# Substitutions in a nanobody against a lipoyl-binding domain-containing protein

The target is a lipoyl-binding domain-containing protein from Planctomycetota.

Target sequence: MASKERLIGRKSEFMKSRNPVTPVPIVVPDLGLGETPLVLSLWLVPQGSNVLEGDRVVELATNPATVDLLAPVAGECVRQFVDEDTIVFPGMVVAEILPEDVQK

Starting nanobody, numbered sequentially along the chain: EVQLVESGGGLVQPGGSLRLSCTASGMIFSRHPMGWYRQAPGNQRELAATISSKGNANYADSVKGRFTISRDKNTVYLQMNSLKPEDTAVYYCHLLRIGRSRDFDEYWGQGTQVTVSS

This is the structural model for those sequences.
């Protein structure tokens, strides 16, 4: 790892491959539903896929509406904790996005 | 038509255990979450634990680590350990039927009393 090349503009090894990045959670919002069930109805991306900020990741459903949760950052959806057709709670973490390097 | 019948409630001392069961009849349950709500006198009914048809369980923070929900075909169970007086409530079995058109129908059991008292 000691190799440091000088580049025009002084680029160095800021390109990352194993930075200690904290996964960003996707969290069920409080929709003010009271006792009305809220269900995780559909995963819109598979676990392990890359997403861009704002991509639709998961659909939540209530009777009769749906709400999509969006990727909060670009990265990889590394974990999905909850299966489709599962009742979910406000504040619950349903997925984690591992942010991509800022060089992307 | 779905009917839910609960059993397993009772009186227990703090730190004790109880196991609730609930059997659903009248439908096929492969795609319907089931769960347990509870209601103490004067309080709103709250979701304690829920389980999907694939076995994905979710718990209210107040019961995590002490309660375990499981299911076997048309029967759902709630194993309640390390019971506290604040767990005293009527426990209701719940089934949410999700139709093809996103029709959500809720079905409830009659309730079973759990009392935790020293």
């Amino acid at each position: 790892m000691a190799s440091k090349e000088r580049l025009i503009g002084r680029k160095s090894e800021f390109m990352k491959s194993r930075n200690p990045v904290t996964p960003v959670p996707i969290v069920v919002p409080d929709l003010g539903l009271g006792e009305t069930p809220l269900v995780l109805s559909l995963w819109l991306v598979p676990q392990g896929s890359n997403v861009l900020e704002g991509d639709r990741v998961v659909e939540l459903a209530t009777n009769p509406a749906t709400v999509d949760l969006l990727a909060p950052v670009a990265g990889e959806c590394v974990r999905q904790f909850v299966d489709e057709d599962t009742i979910v709670f406000p504040g619950m973490v349903v997925a984690e996005i591992l942010p991509e390097d800022v060089q992307k | 038509e779905v009917q839910l019948v609960e059993s397993g409630g009772g009186l227990v001392q703090p730190g004790g255990s109880l196991r609730l069961s609930c059997t659903a009849s009248g439908m096929i349950f492969s795609r319907h979450p089931m769960g347990w709500y509870r209601q103490a006198p004067g309080n709103q009914r709250e979701l304690a634990a829920t389980i999907s048809s694939k076995g994905n369980a979710n718990y209210a923070d107040s019961v995590k680590g002490r309660f375990t929900i499981s299911r076997d075909k048309n029967t759902v169970y709630l194993q309640m350990n390390s019971l506290k007086p604040e767990d005293t409530a009527v426990y209701y079995c719940h089934l949410l039927r999700i139709g093809r058109s996103r029709d959500f129908d809720e079905y409830w059991g009659q309730g079973t009393q759990v009392t935790v008292s020293s």

All structures and binding outcomes here are computed predictions, untested by experiment.

Round 1. The binder receives Asp103→Thr + Phe104→Trp in CDR3. Asp103 has no steady target contact, while Phe104 rests against the target's Val39, Ala61, Thr62 and Asn63. The predicted interaction suffers, so the starting design remains the current lead. Thr103 makes no steady contact, and Trp104 adds the target's Pro37. Binder Arg45 and Ala60 gain contacts, but Arg31 loses its salt bridge to the target's Asp85, and Asn56 loses a hydrogen bond. The larger ring may shift the binder, though the paired substitutions cannot be separated.

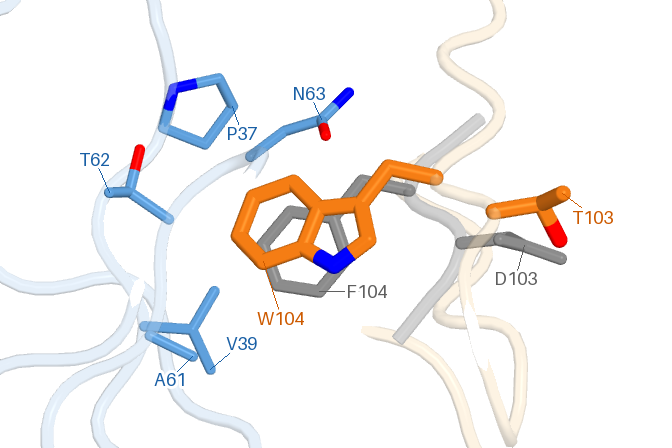
Phe104→Trp + Asp103→Thr near the target's Pro37, Val39, Ala61, Thr62 and Asn63, with old side chains gray, new ones orange and target residues blue. Throughout, dashed lines are the polar contacts of just the one model drawn; only those that persist from model to model count as bonds in the text.

Round 2. Pro33→Tyr replaces a CDR1 residue that lies against the target's Ile87. With this substitution, binding is predicted to weaken greatly, and it is dropped. The variant has no reliable pose from which to read contacts. A plausible explanation is that the site suits proline's compact, nonpolar ring and cannot accommodate tyrosine.

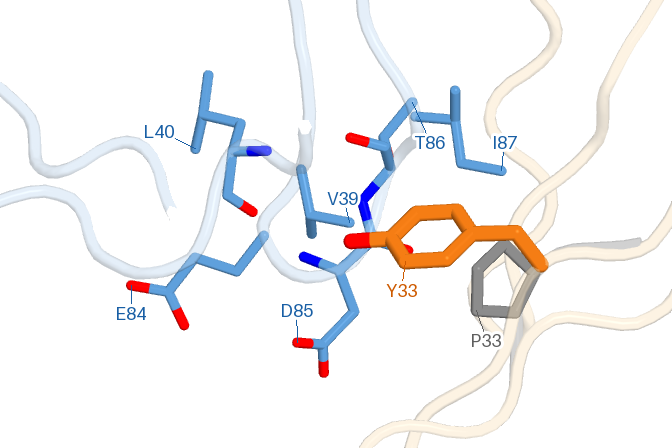
Pro33→Tyr laid onto the earlier design's pose, near the target's Val39, Leu40 and Glu84 to Ile87.

Round 3. Glu106→Gln alters a CDR3 residue touching the target's Pro37. The computed verdict is improvement, and the variant becomes the current lead. Gln106 keeps that contact. Binder Arg45 now meets the target's Glu35 and binder Ala60 the target's Phe89, while binder Asn56 leaves the target's Val82. Glutamine is about the size of glutamate but neutral, so it probably eases repulsion near the acidic Glu35.

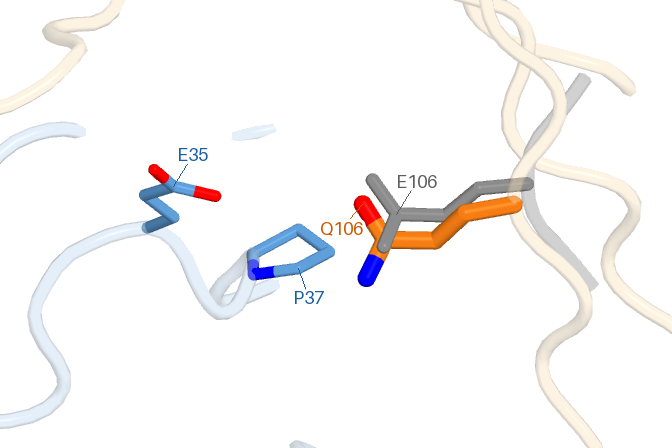
Glu106→Gln beside the target's Glu35 and Pro37.

Round 4. Asn56→Gln + Tyr59→Ile changes CDR2. In the current lead, Asn56 touches and hydrogen-bonds to the target's Asp83, and Tyr59 only grazes the target's Phe89. The modelled interaction benefits, and both substitutions are carried forward. Ile59 remains peripheral, whereas Gln56 hydrogen-bonds to the target backbone at Phe81 and Asp83 and rests on Val82. Its extra methylene may help the amide reach that backbone, although this round alone cannot assign credit.

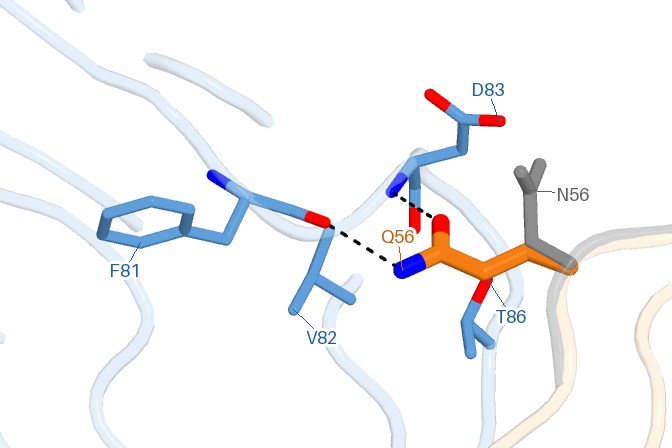
Asn56→Gln beside the target's Phe81, Val82, Asp83 and Thr86.

Round 5. His32→Asn + Ser101→Thr changes one residue in CDR1 and one in CDR3, neither in steady contact with the target. Binding is predicted to improve, and this variant becomes the current lead. The new residues make no steady contact either, though binder Gln56 now also packs against the target's Asp83. The contacts do little to explain the gain, and an effect on loop shape is only a guess.

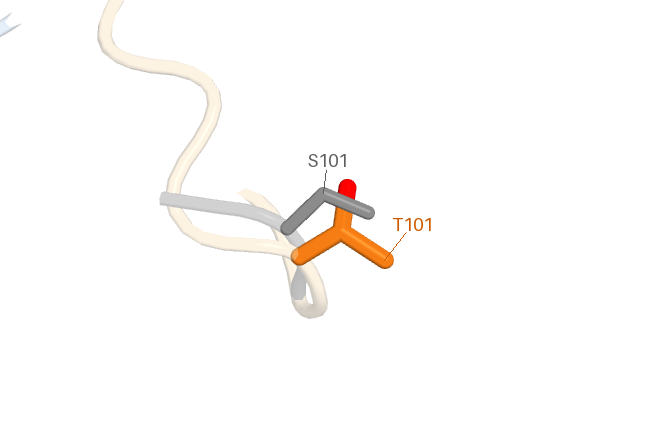
Ser101→Thr, with no target residue close enough to draw.

Round 6. Gln56→Asn shortens the CDR2 side chain that bonds to the target backbone at Phe81 and Asp83 and touches Val82 and Asp83. The computed verdict is severe impairment, so Gln56 stays. Asn56 holds only Asp83, and the binder's framework Tyr37 loses its packing and backbone hydrogen bond at the target's Glu35. This reversal isolates position 56 and supports the inference that glutamine's reach mattered in round 4.

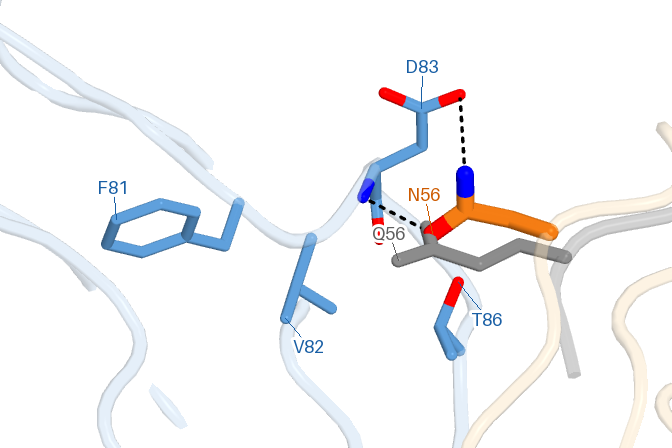
Gln56→Asn beside the target's Phe81, Val82, Asp83 and Thr86.

Round 7. Arg100→Ala removes a long, positive CDR3 side chain with no steady target contact. The predicted interaction is essentially unaffected, and the current lead stands. Ala100 makes no steady contact either. Although the target offers several acidic residues, this arginine seems poorly placed to use them.

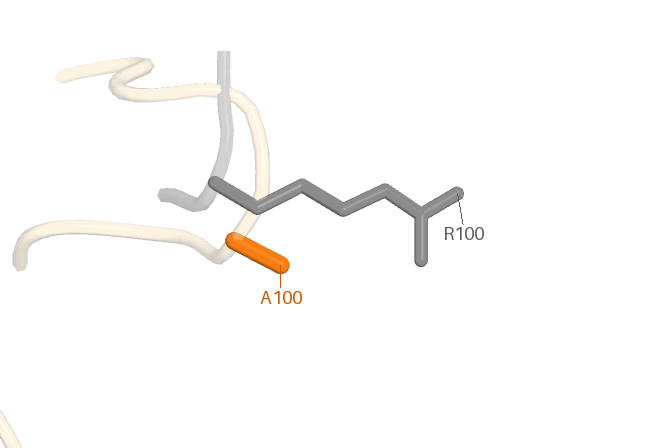
Arg100→Ala, with no target residue near enough to show.

Round 8. Leu96→Met replaces a CDR3 residue that spans the target's Pro37 and Ile87. Binding is expected to weaken sharply, so Leu96 stays. Met96 keeps Pro37 but trades Ile87 for the target's Val39. Binder Tyr37 lets go of the target's Glu35, and binder Phe104 loses the target's Thr62. Both side chains are hydrophobic, so shape is the likely cause: branched leucine seems to fill this space better than linear, flexible methionine.

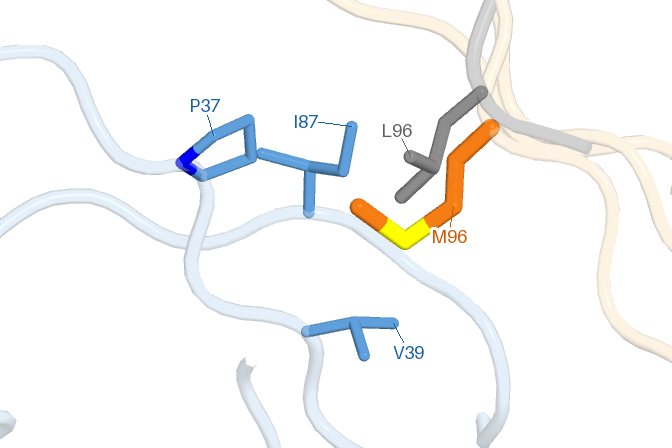
Leu96→Met among the target's Pro37, Val39 and Ile87.

Round 9. Ser30→Asp + Arg100→Ala alters CDR1 and CDR3 at positions without steady target contacts. The computed verdict is no real change, and neither substitution is kept. Both new residues stay clear of the target, which probably explains why the shift toward negative charge is tolerated.

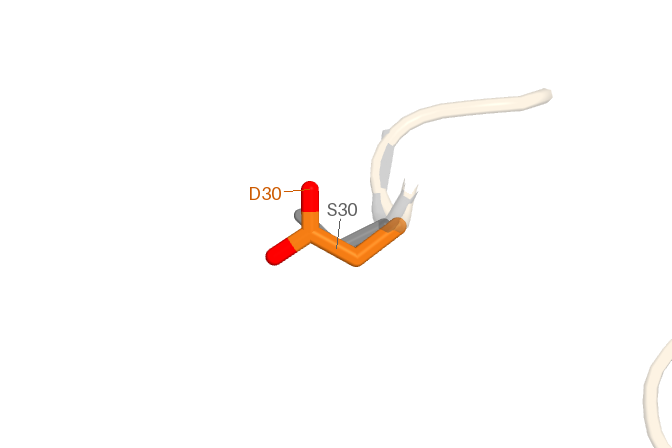
Ser30→Asp, with no target residue within drawing range.

Round 10. Ser30→Asp is now tested alone, at the same non-contacting CDR1 position. The modelled interaction is about the same, so Ser30 stays. Asp30 finds no partner, and binder Gln56 stops packing against the target's Asp83, apparently at little cost. With round 7, this suggests that round 9 did not conceal two opposing effects.

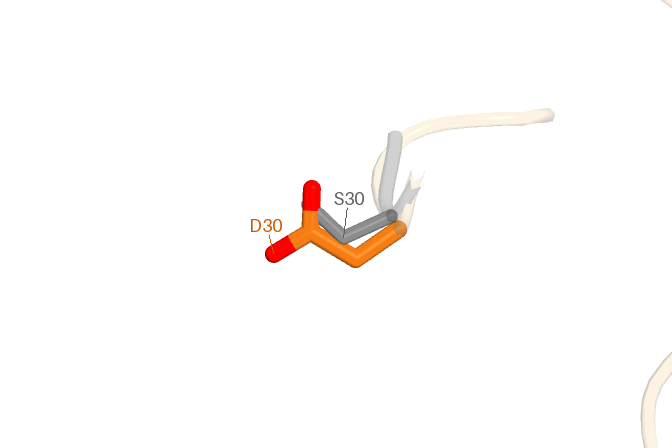
Ser30→Asp as a single substitution, with no target residue close enough to draw.

Round 11. Thr50→Leu enlarges a CDR2 residue resting on the target's Ile87. Binding is predicted to become much weaker, and Thr50 is retained. Leu50 touches both Ile87 and the target's Phe89, and binder Phe104 gains a backbone hydrogen bond to the target's Asn63. However, binder Tyr37 and Arg45 both lose the target's Glu35. The added bulk may displace the binder, so that new local contacts come at the expense of framework ones.

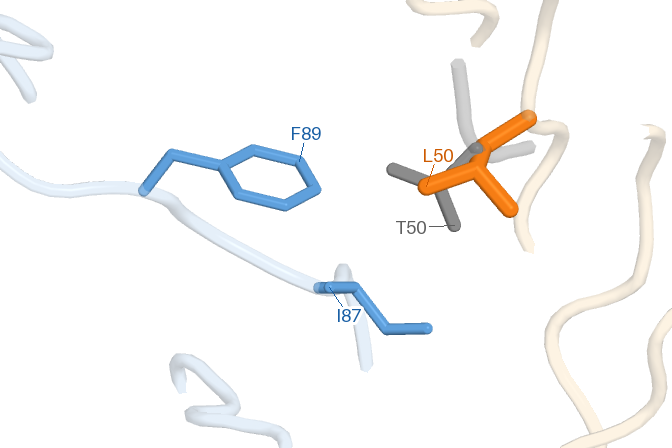
Thr50→Leu beside the target's Ile87 and Phe89.

Round 12. Ser30→Asp + Asp103→Ser changes two residues, in CDR1 and CDR3, that lack steady target contacts. The computed verdict is little change, and the current lead is retained. Neither replacement engages the target, and binder Gln56 again loses its packing on the target's Asp83. Moving a negative charge between these positions seems unimportant.

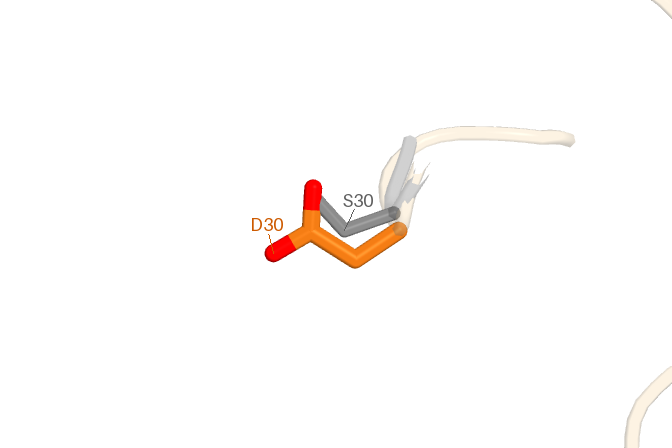
Ser30→Asp from the paired variant, with no target residue near enough to show.

Round 13. Gly99→Thr adds a branched side chain at a CDR3 position with no steady target contact. The predicted interaction is largely unaffected, so Gly99 stays. Thr99 makes no steady contact, and only the packing of binder Gln56 on the target's Asp83 is lost. The loop apparently does not need glycine's flexibility here.

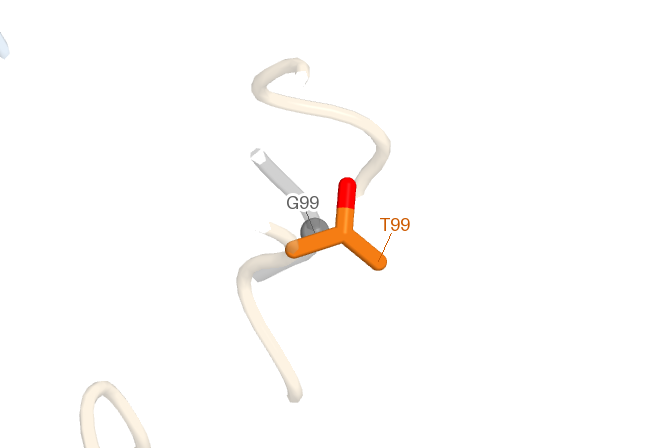
Gly99→Thr, with no target residue within drawing range.

Round 14. Asp103→Ser alone removes a CDR3 charge that has no steady partner on the target. Binding is expected to stay about the same, and the substitution is not kept. Ser103 also lacks a partner, and the same Gln56 packing disappears. This tolerance hints that Trp104 caused the setback in round 1, though that round used threonine at 103 and an earlier lead.

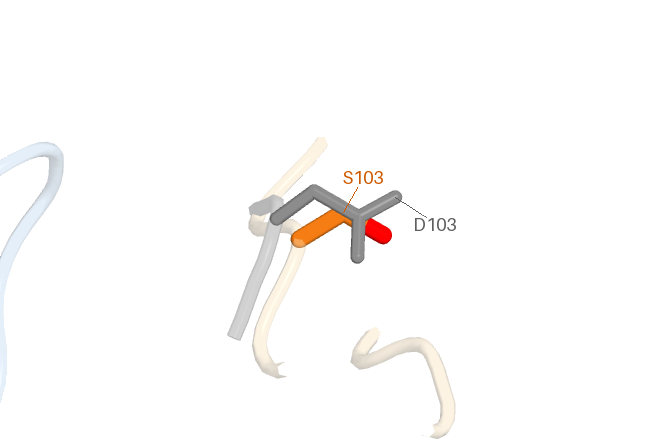
Asp103→Ser, with no target residue close enough to draw.

Round 15. Pro33→Asp puts a charge in place of the CDR1 ring that touches the target's Ile87. The computed verdict is major impairment, so Pro33 stays. Asp33 touches Ile87 and hydrogen-bonds to its backbone, while binder Gln56 and Gln106 gain hydrogen bonds to the target's Thr86 and Glu35, respectively. Yet binder Thr50 slides from Ile87 to the target's Phe89, and binder Tyr37 loses Glu35. Together with round 2, this suggests that the site needs proline's compact, rigid, nonpolar shape, for which extra hydrogen bonds do not compensate.

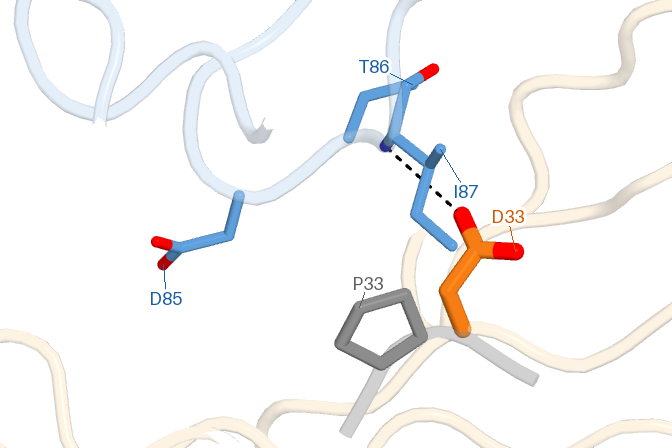
Pro33→Asp beside the target's Asp85, Thr86 and Ile87.

Round 16. Thr50→Glu + Gln56→Tyr replaces two CDR2 residues: Thr50 touches the target's Ile87, and Gln56 grips the target from Phe81 to Asp83. The modelled interaction suffers badly, and both substitutions are dropped. Glu50 only brushes the target's Thr86 and Ile87. Tyr56 spreads across Phe81, Val82, Asp83 and Thr86 but keeps only the backbone bond to Phe81. Binder Tyr37 picks up the target's Phe89, while it and Arg45 lose the target's Glu35. Either substitution could be responsible, although another larger residue at position 50 fits the crowding inferred in round 11.

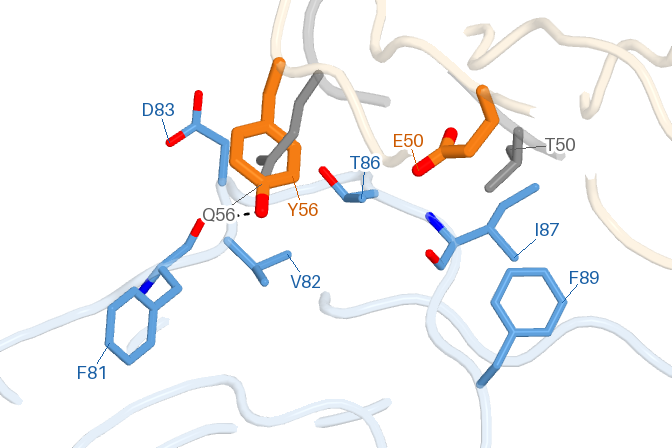
Gln56→Tyr + Thr50→Glu near the target's Phe81, Val82, Asp83, Thr86, Ile87 and Phe89.

The best design overall comes from round 5 and carries His32→Asn + Asn56→Gln + Tyr59→Ile + Ser101→Thr + Glu106→Gln. It is predicted to bind far better than the starting nanobody, with a confidently modelled interface.

Final sequence: EVQLVESGGGLVQPGGSLRLSCTASGMIFSRNPMGWYRQAPGNQRELAATISSKGQANIADSVKGRFTISRDKNTVYLQMNSLKPEDTAVYYCHLLRIGRTRDFDQYWGQGTQVTVSS

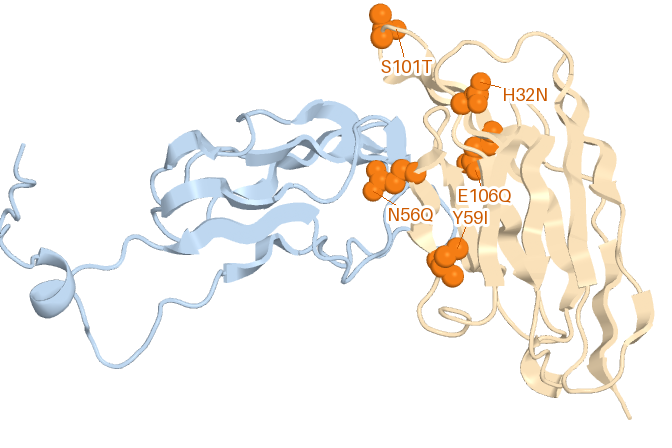
The final complex, with the target pale blue, the binder pale orange and side chains that differ from the start as orange spheres.

Against this target, the predictions favor a close fit around its Ile87, supplied by the binder's compact Pro33, small Thr50 and branched Leu96. Binder Phe104 covers the target's Val39 and Ala61 to Asn63, while binder Leu47, Asn58 and Ala60 meet the target's Phe89. Neutral glutamine is favored at binder position 56, where it reaches the target backbone at Phe81 and Asp83, and at position 106, beside the target's Pro37. Around this core, binder Arg31, Arg45 and Arg102 form salt bridges with the target's Asp85, Glu35 and Glu59, respectively, although these arginines were never varied.

The predictions disfavor added bulk at binder positions 33 and 50, an unbranched methionine at 96, a shorter amide at 56, and negative charge at 33 or 106. They also favor preserving the hold of binder Tyr37 on the target's Glu35, which is lost in every severe setback that has a usable pose. Binder positions 30, 99, 100 and 103 tolerate the substitutions tried on the best design, but offer no predicted gain.